The target is the ascorbate-specific phosphotransferase enzyme IIB component from Bacillota.

Target sequence: MANKRLTVLTVCGAGVGSSLMVKMNAEDILSKLGIKAKIINSDVTSAKGNTADILVTTMDIYKLIKDINVKQVVILDNPVSAKELEEKLIPAYEKALC

Starting nanobody, numbered sequentially along the chain: QVQLQESGGGLVQAGGSLRLSCAASGRITVIFRNGWYRQAPGKERELVATISYVGTTEYADSVRGRFTIARDNAKNTVYLQMNSLNPEDTAVYYCNARAILRGEFPLYSYWGQGTQVTVSS

Every structure and outcome here is a computed prediction, and no binding has been measured.

Problem: In the binder's CDR3, R98 forms a salt bridge with target E94, and I100 grazes target L97. Can you tell whether R98F+I100L improves predicted affinity?

Solution: No, predicted affinity drops, so the starting design remains the parent, the best design so far. The candidate has no reliable pose. Phenylalanine cannot pair with a negative charge, which is a plausible cause, though I100L may contribute.

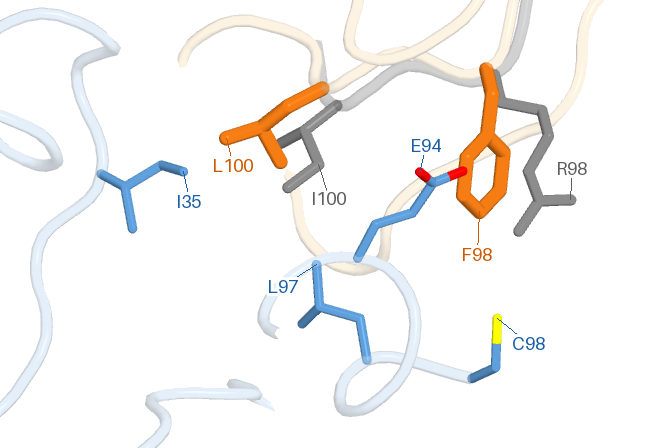
R98F+I100L is laid onto the parent's pose, with old side chains gray, new ones orange, and target I35, E94, L97 and C98 blue. Dashes in these pictures mark polar contacts in a single prediction; some don't hold up in repeat predictions, and the text doesn't count them.

Problem: Binder Y53, in CDR2, rests against target L33 and I90, while binder R98 pairs with target E94. What's the likely effect of Y53F+R98K?

Solution: Likely no real change, and the parent stays. F53 keeps both contacts, suggesting that the hydroxyl is dispensable. K98 makes no lasting contact, while binder F105 gains one with target R5, so a loss and a gain may offset each other.

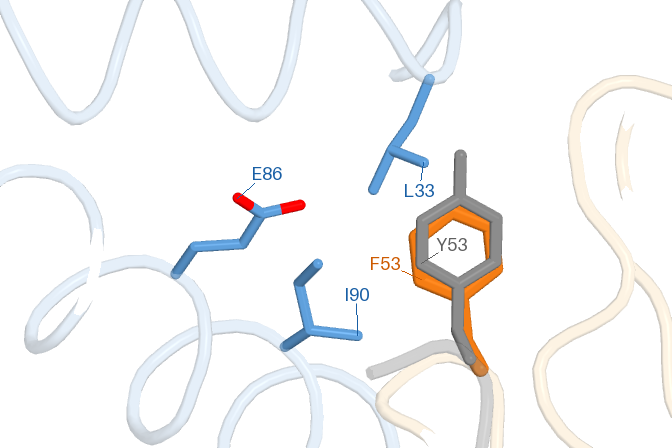
Y53F is shown beside target L33, E86 and I90.

Problem: Binder F32, in CDR1, lies against target I90, E94 and L97. What is your verdict on F32Y: a help, a hindrance, or neither?

Solution: A predicted hindrance, and the mutation is dropped. The candidate cannot be placed with confidence. Tyrosine adds only a hydroxyl, which may crowd this largely hydrophobic patch or be buried without a hydrogen-bond partner.

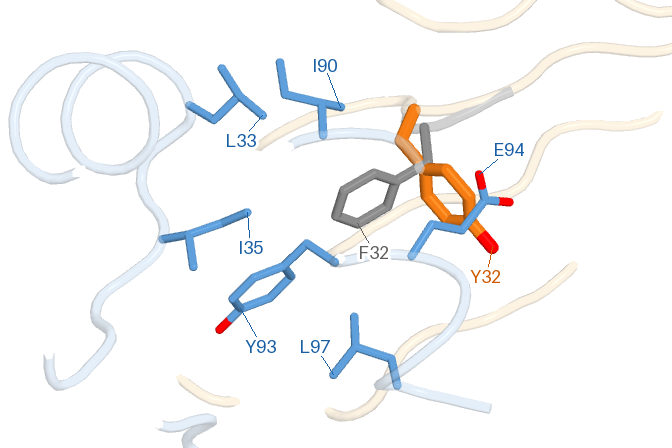
F32Y is overlaid on the parent's pose, among target L33, I35, I90, Y93, E94 and L97.

Problem: Binder L107, in CDR3, meets target L97. If we introduce L107I, should we expect the binder to improve?

Solution: No, expect a decline, so L107 stays. No dependable pose emerges. The two residues match in size and are both hydrophobic, so shape probably matters: isoleucine branches nearer the backbone and may fit less well against target L97.

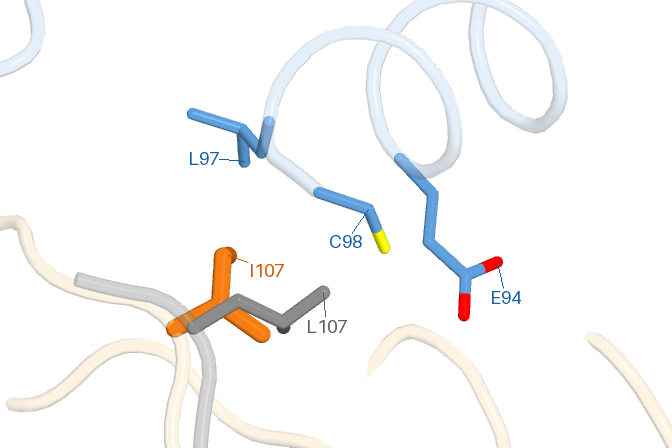
L107I is laid onto the parent's pose near target E94, L97 and C98.

Problem: Binder F32 touches target I90, E94 and L97, and binder Y53 touches target L33 and I90. Does F32S+Y53L gain or lose predicted affinity compared with the parent?

Solution: It loses predicted affinity and is set aside. Its placement is uncertain. Small, polar serine may leave the hydrophobic patch uncovered, but the effects of the two mutations cannot be separated.

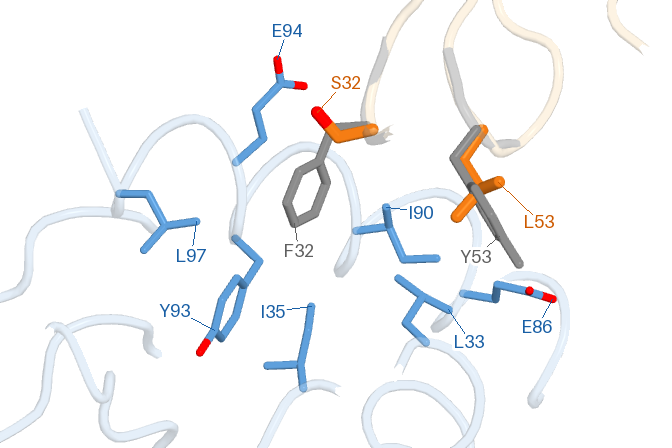
F32S+Y53L is overlaid on the parent's pose, with target residues including L33, I90, E94 and L97.

Problem: Binder R33, in CDR1, makes a salt bridge to target E94. Does R33Y leave predicted binding unchanged?

Solution: No, predicted binding goes down, and R33 is kept. There is no trustworthy pose to inspect, but neutral tyrosine cannot form the salt bridge, which likely explains the loss.

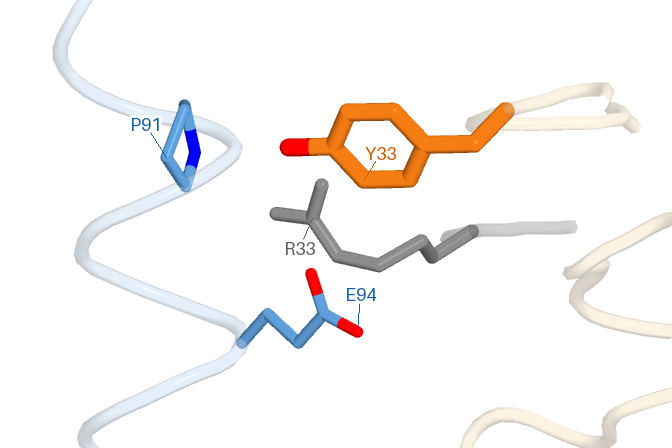
R33Y is shown with target P91 and E94.

Problem: Binder F32 sits against target I90, E94 and L97, while F105, in CDR3, touches N3 in a target loop. Does F32L+F105T improve predicted affinity?

Solution: Yes, predicted affinity improves, and this candidate becomes the parent. L32 retains only the contact with target E94, while T105 reaches target K4 as well as N3. Leucine may fit more easily while staying hydrophobic, and threonine may suit the polar loop, but neither can be credited alone.

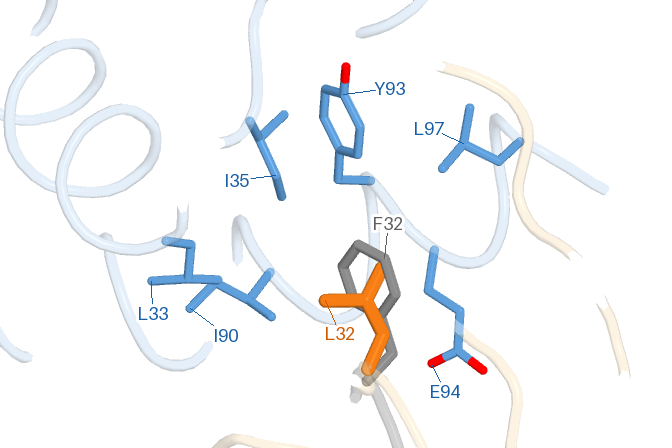
F32L is shown among target L33, I35, I90, Y93, E94 and L97.

Problem: Binder T56, in CDR2, has no persistent contact with the target. What's the likely effect of T56S?

Solution: Likely no real change, so the parent keeps T56. Serine does not engage the target either, and removing a methyl group away from the interface presumably matters little.

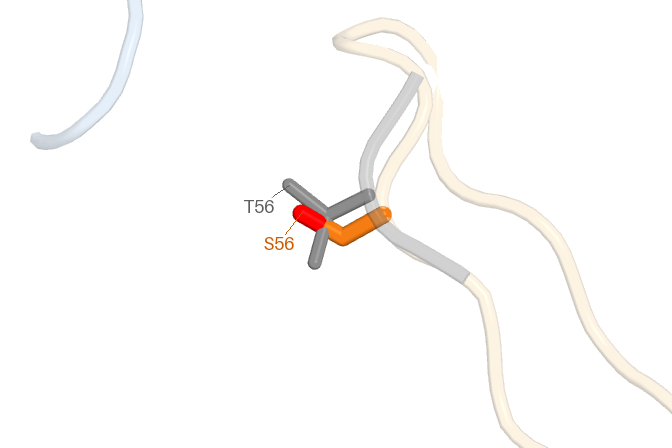
T56S is shown with no target residue near enough to draw.

Problem: Binder R33 lies along target E94 and forms a salt bridge with it, while binder T105 touches target N3 and K4. Is R33Y+T105Q a help, a hindrance, or neither?

Solution: A large predicted hindrance, and neither mutation is kept. The candidate finds no convincing pose. R33Y is already harmful alone in the starting design, so the missing charge is the main suspect, and the effect of glutamine remains unknown.

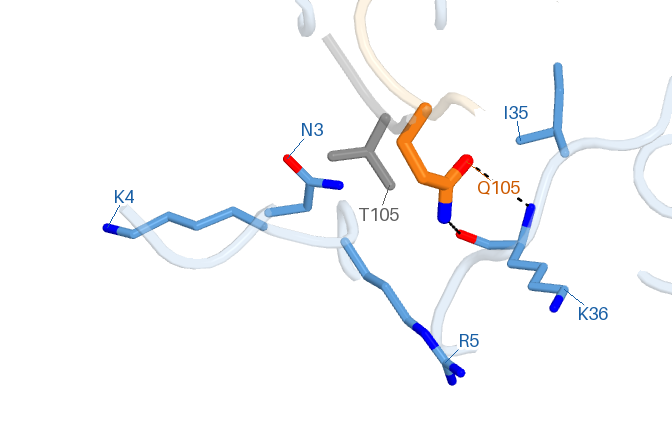
T105Q is shown near target N3, K4, R5, I35 and K36.

Problem: In the binder's CDR3, P106 brushes target N3 and L107 rests on target L97. If we introduce P106M+L107R, should we expect improvement?

Solution: No, expect a steep decline, which leaves the parent in place. The pose is unreliable. Removing proline may loosen the loop, and arginine brings a charge to a hydrophobic contact; either or both could be responsible.

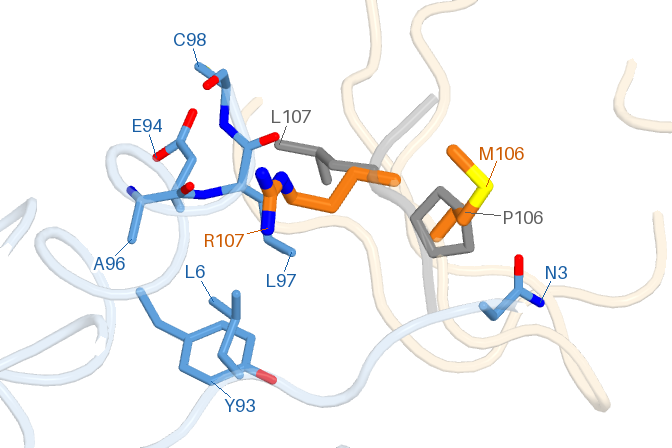
P106M+L107R is laid onto the parent's pose, with target residues including N3, E94 and L97.

Problem: Binder Y53 leans on target L33 and I90. Does Y53V gain or lose predicted affinity compared with the parent?

Solution: It gains predicted affinity and is carried forward. V53 stays against target L33 but gives up I90, so its contacts alone do not explain the gain. Perhaps a compact hydrophobic side chain lets CDR2 settle more comfortably on the helical surface.

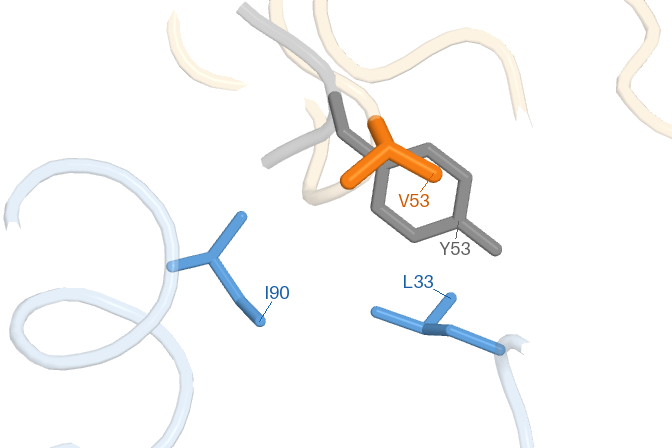
Y53V is shown beside target L33 and I90.

Problem: Binder T56 makes no lasting target contact, and binder T105 now touches only target K4. Does T56S+T105D leave predicted binding unchanged?

Solution: No, predicted binding goes up, and both mutations enter the parent. S56 still has no steady partner, whereas D105 contacts target N3, K4 and R5 and forms a salt bridge with R5. Since T56S alone is neutral in an earlier parent, the gain probably comes from aspartate, whose charge complements this basic loop.

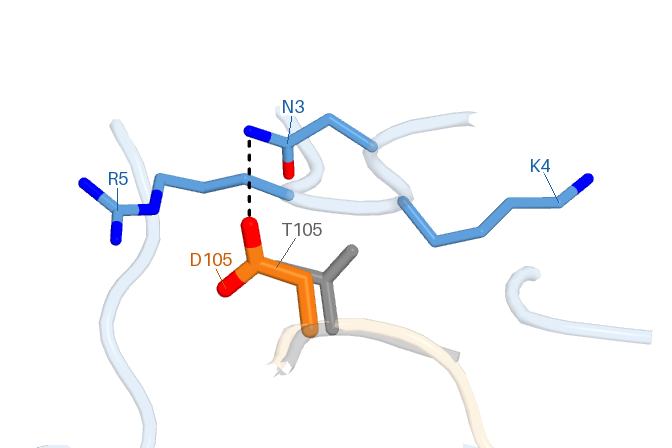
T105D is shown with target N3, K4 and R5.

Problem: Binder D105 lies along target N3, K4 and R5, pairing its charge with R5. Can you tell whether D105V improves predicted affinity?

Solution: No, predicted affinity drops sharply, and the candidate is discarded. V105 touches only target K4, and the salt bridge is gone. A short, nonpolar side chain seems poorly matched to this polar stretch.

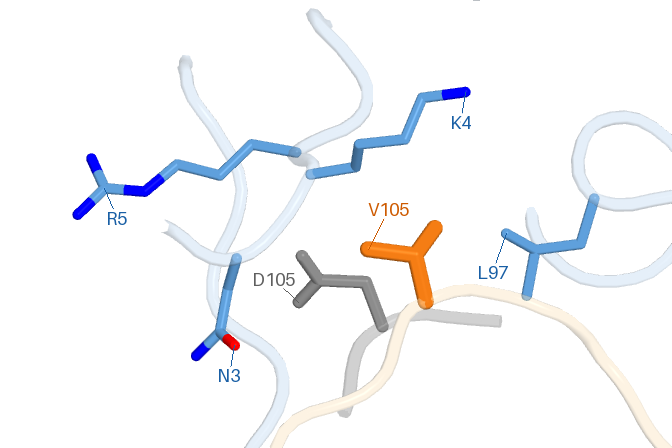
D105V is shown near target N3, K4, R5 and L97.

Problem: Binder D105 again starts against target N3, K4 and R5, with its salt bridge to R5. What's the likely effect of D105H?

Solution: Likely a gain in binding, making this candidate the parent. H105 loses the salt bridge but keeps the same neighbours and adds a backbone hydrogen bond to target N3. A negative charge thus appears optional, and a polar ring that spans the loop may serve better.

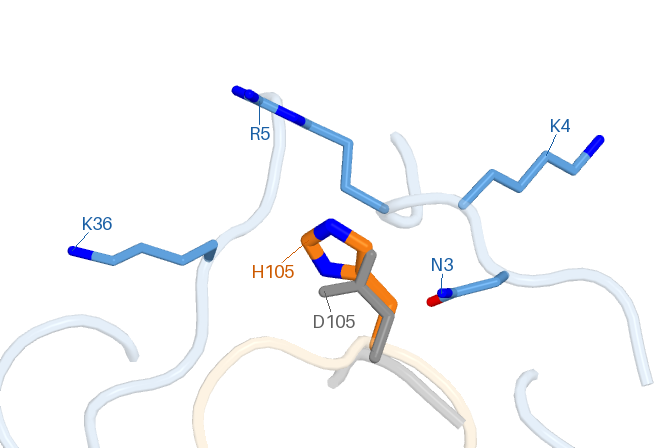
D105H is shown beside target N3, K4, R5 and K36.

Problem: Binder R33 both presses against target E94 and pairs with its charge. What is your verdict on R33K: a help, a hindrance, or neither?

Solution: A major predicted hindrance, so arginine stays. K33 keeps both interactions, and binder L107 even gains a contact with target E94, so the contacts do not account for the result. Arginine's flat guanidinium group may offer a hydrogen-bond geometry that lysine cannot reproduce.

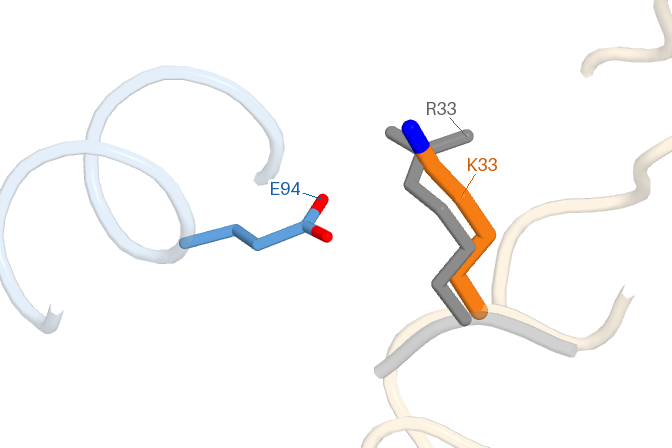
R33K is shown with target E94.

Problem: Binder L107 makes a hydrophobic contact with target L97. If we introduce L107R alone, should we expect the binder to improve?

Solution: No, expect a large decline, and the parent stands. R107 has no stable target contact, and the interface rearranges. Binder V53, R98 and Y108 gain packing against target I90, E94 and L97 respectively, while binder V54 loses target I90 and binder H105 loses target K4 and R5. The long, charged side chain probably removes a hydrophobic anchor and shifts the binder.

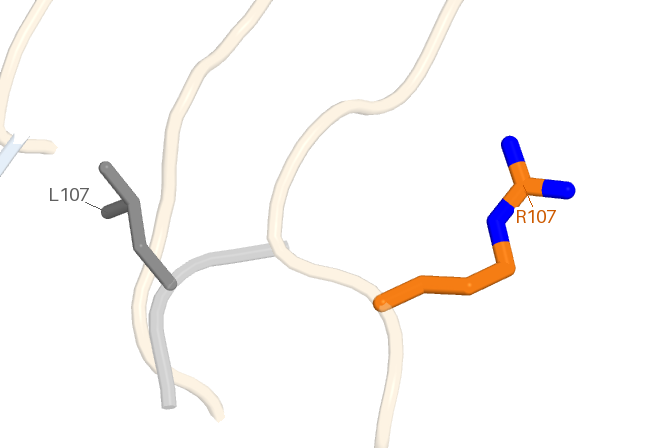
L107R is shown with the parent laid onto the candidate's pose and no target residue near enough to draw.

Problem: Binder R33 holds target E94 through packing and a salt bridge. Does R33P gain or lose predicted affinity compared with the parent?

Solution: It loses a great deal of predicted affinity and is not kept. No credible pose is found. Proline cannot pair with glutamate, the likeliest cause, and its ring may also distort the local backbone.

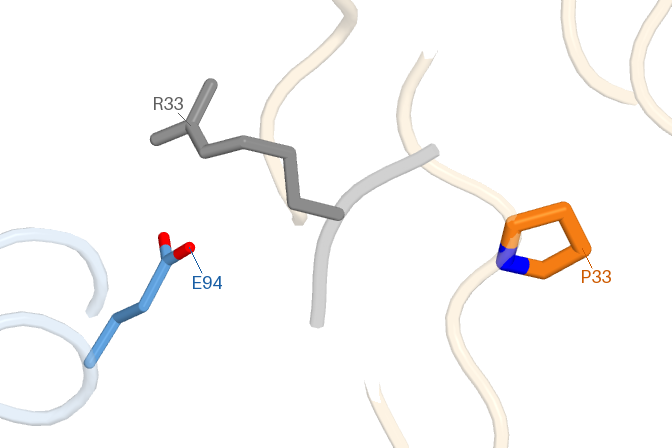
R33P is overlaid on the parent's pose beside target E94.

Problem: Binder R98 forms a salt bridge with target E94, and binder H105 contacts target N3, K4 and R5, with a backbone hydrogen bond to N3. Does R98K+H105Y leave predicted binding unchanged?

Solution: Yes, predicted binding is about the same, and the parent is retained. Y105 reproduces histidine's contacts, including the hydrogen bond, while K98 only skims target E94. This suggests that another polar ring can serve at 105 and that the R98 salt bridge is secondary, although opposing effects could cancel.

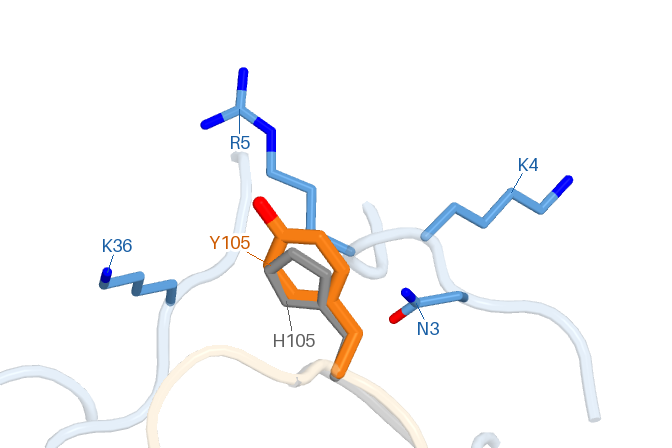
H105Y is shown near target N3, K4, R5 and K36.

The best design overall carries F32L+Y53V+T56S+F105H. It is predicted to be far better than the starting nanobody, and its interface is modelled with confidence.

Final sequence: QVQLQESGGGLVQAGGSLRLSCAASGRITVILRNGWYRQAPGKERELVATISVVGSTEYADSVRGRFTIARDNAKNTVYLQMNSLNPEDTAVYYCNARAILRGEHPLYSYWGQGTQVTVSS

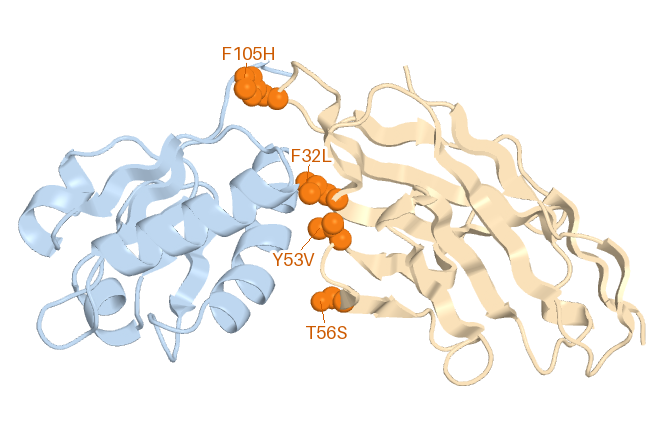
The whole final complex is shown with the target pale blue, the binder pale orange, and side chains that differ from the start as orange spheres.

Against this target, the predictions favor arginine at binder position 33, paired with target E94, and leucine at 107, resting on target L97. Every replacement tried at either position fares worse, even the conservative R33K and L107I. Binder R98 also pairs with target E94 but seems more forgiving, since both candidates carrying lysine there hold level.

Along the target's helices, the predictions favor modestly sized hydrophobic side chains: valine at binder position 53, against target L33, and probably leucine at 32, though it is never tested alone. Binder T29, V30, V54 and I100 complete this surface, between them touching target L33, G34, I35, E86, I90 and L97. For the target's N3, K4 and R5 loop, they favor a polar side chain at binder position 105 that reaches the whole stretch. Histidine ranks above aspartate, and tyrosine looks comparable to histidine in a paired change. Binder position 56 accepts threonine or serine alike.

The changes the predictions warn against in the binder are tyrosine at 32, valine at 105 and the replacements of R33 or L107, especially a charge facing target L97.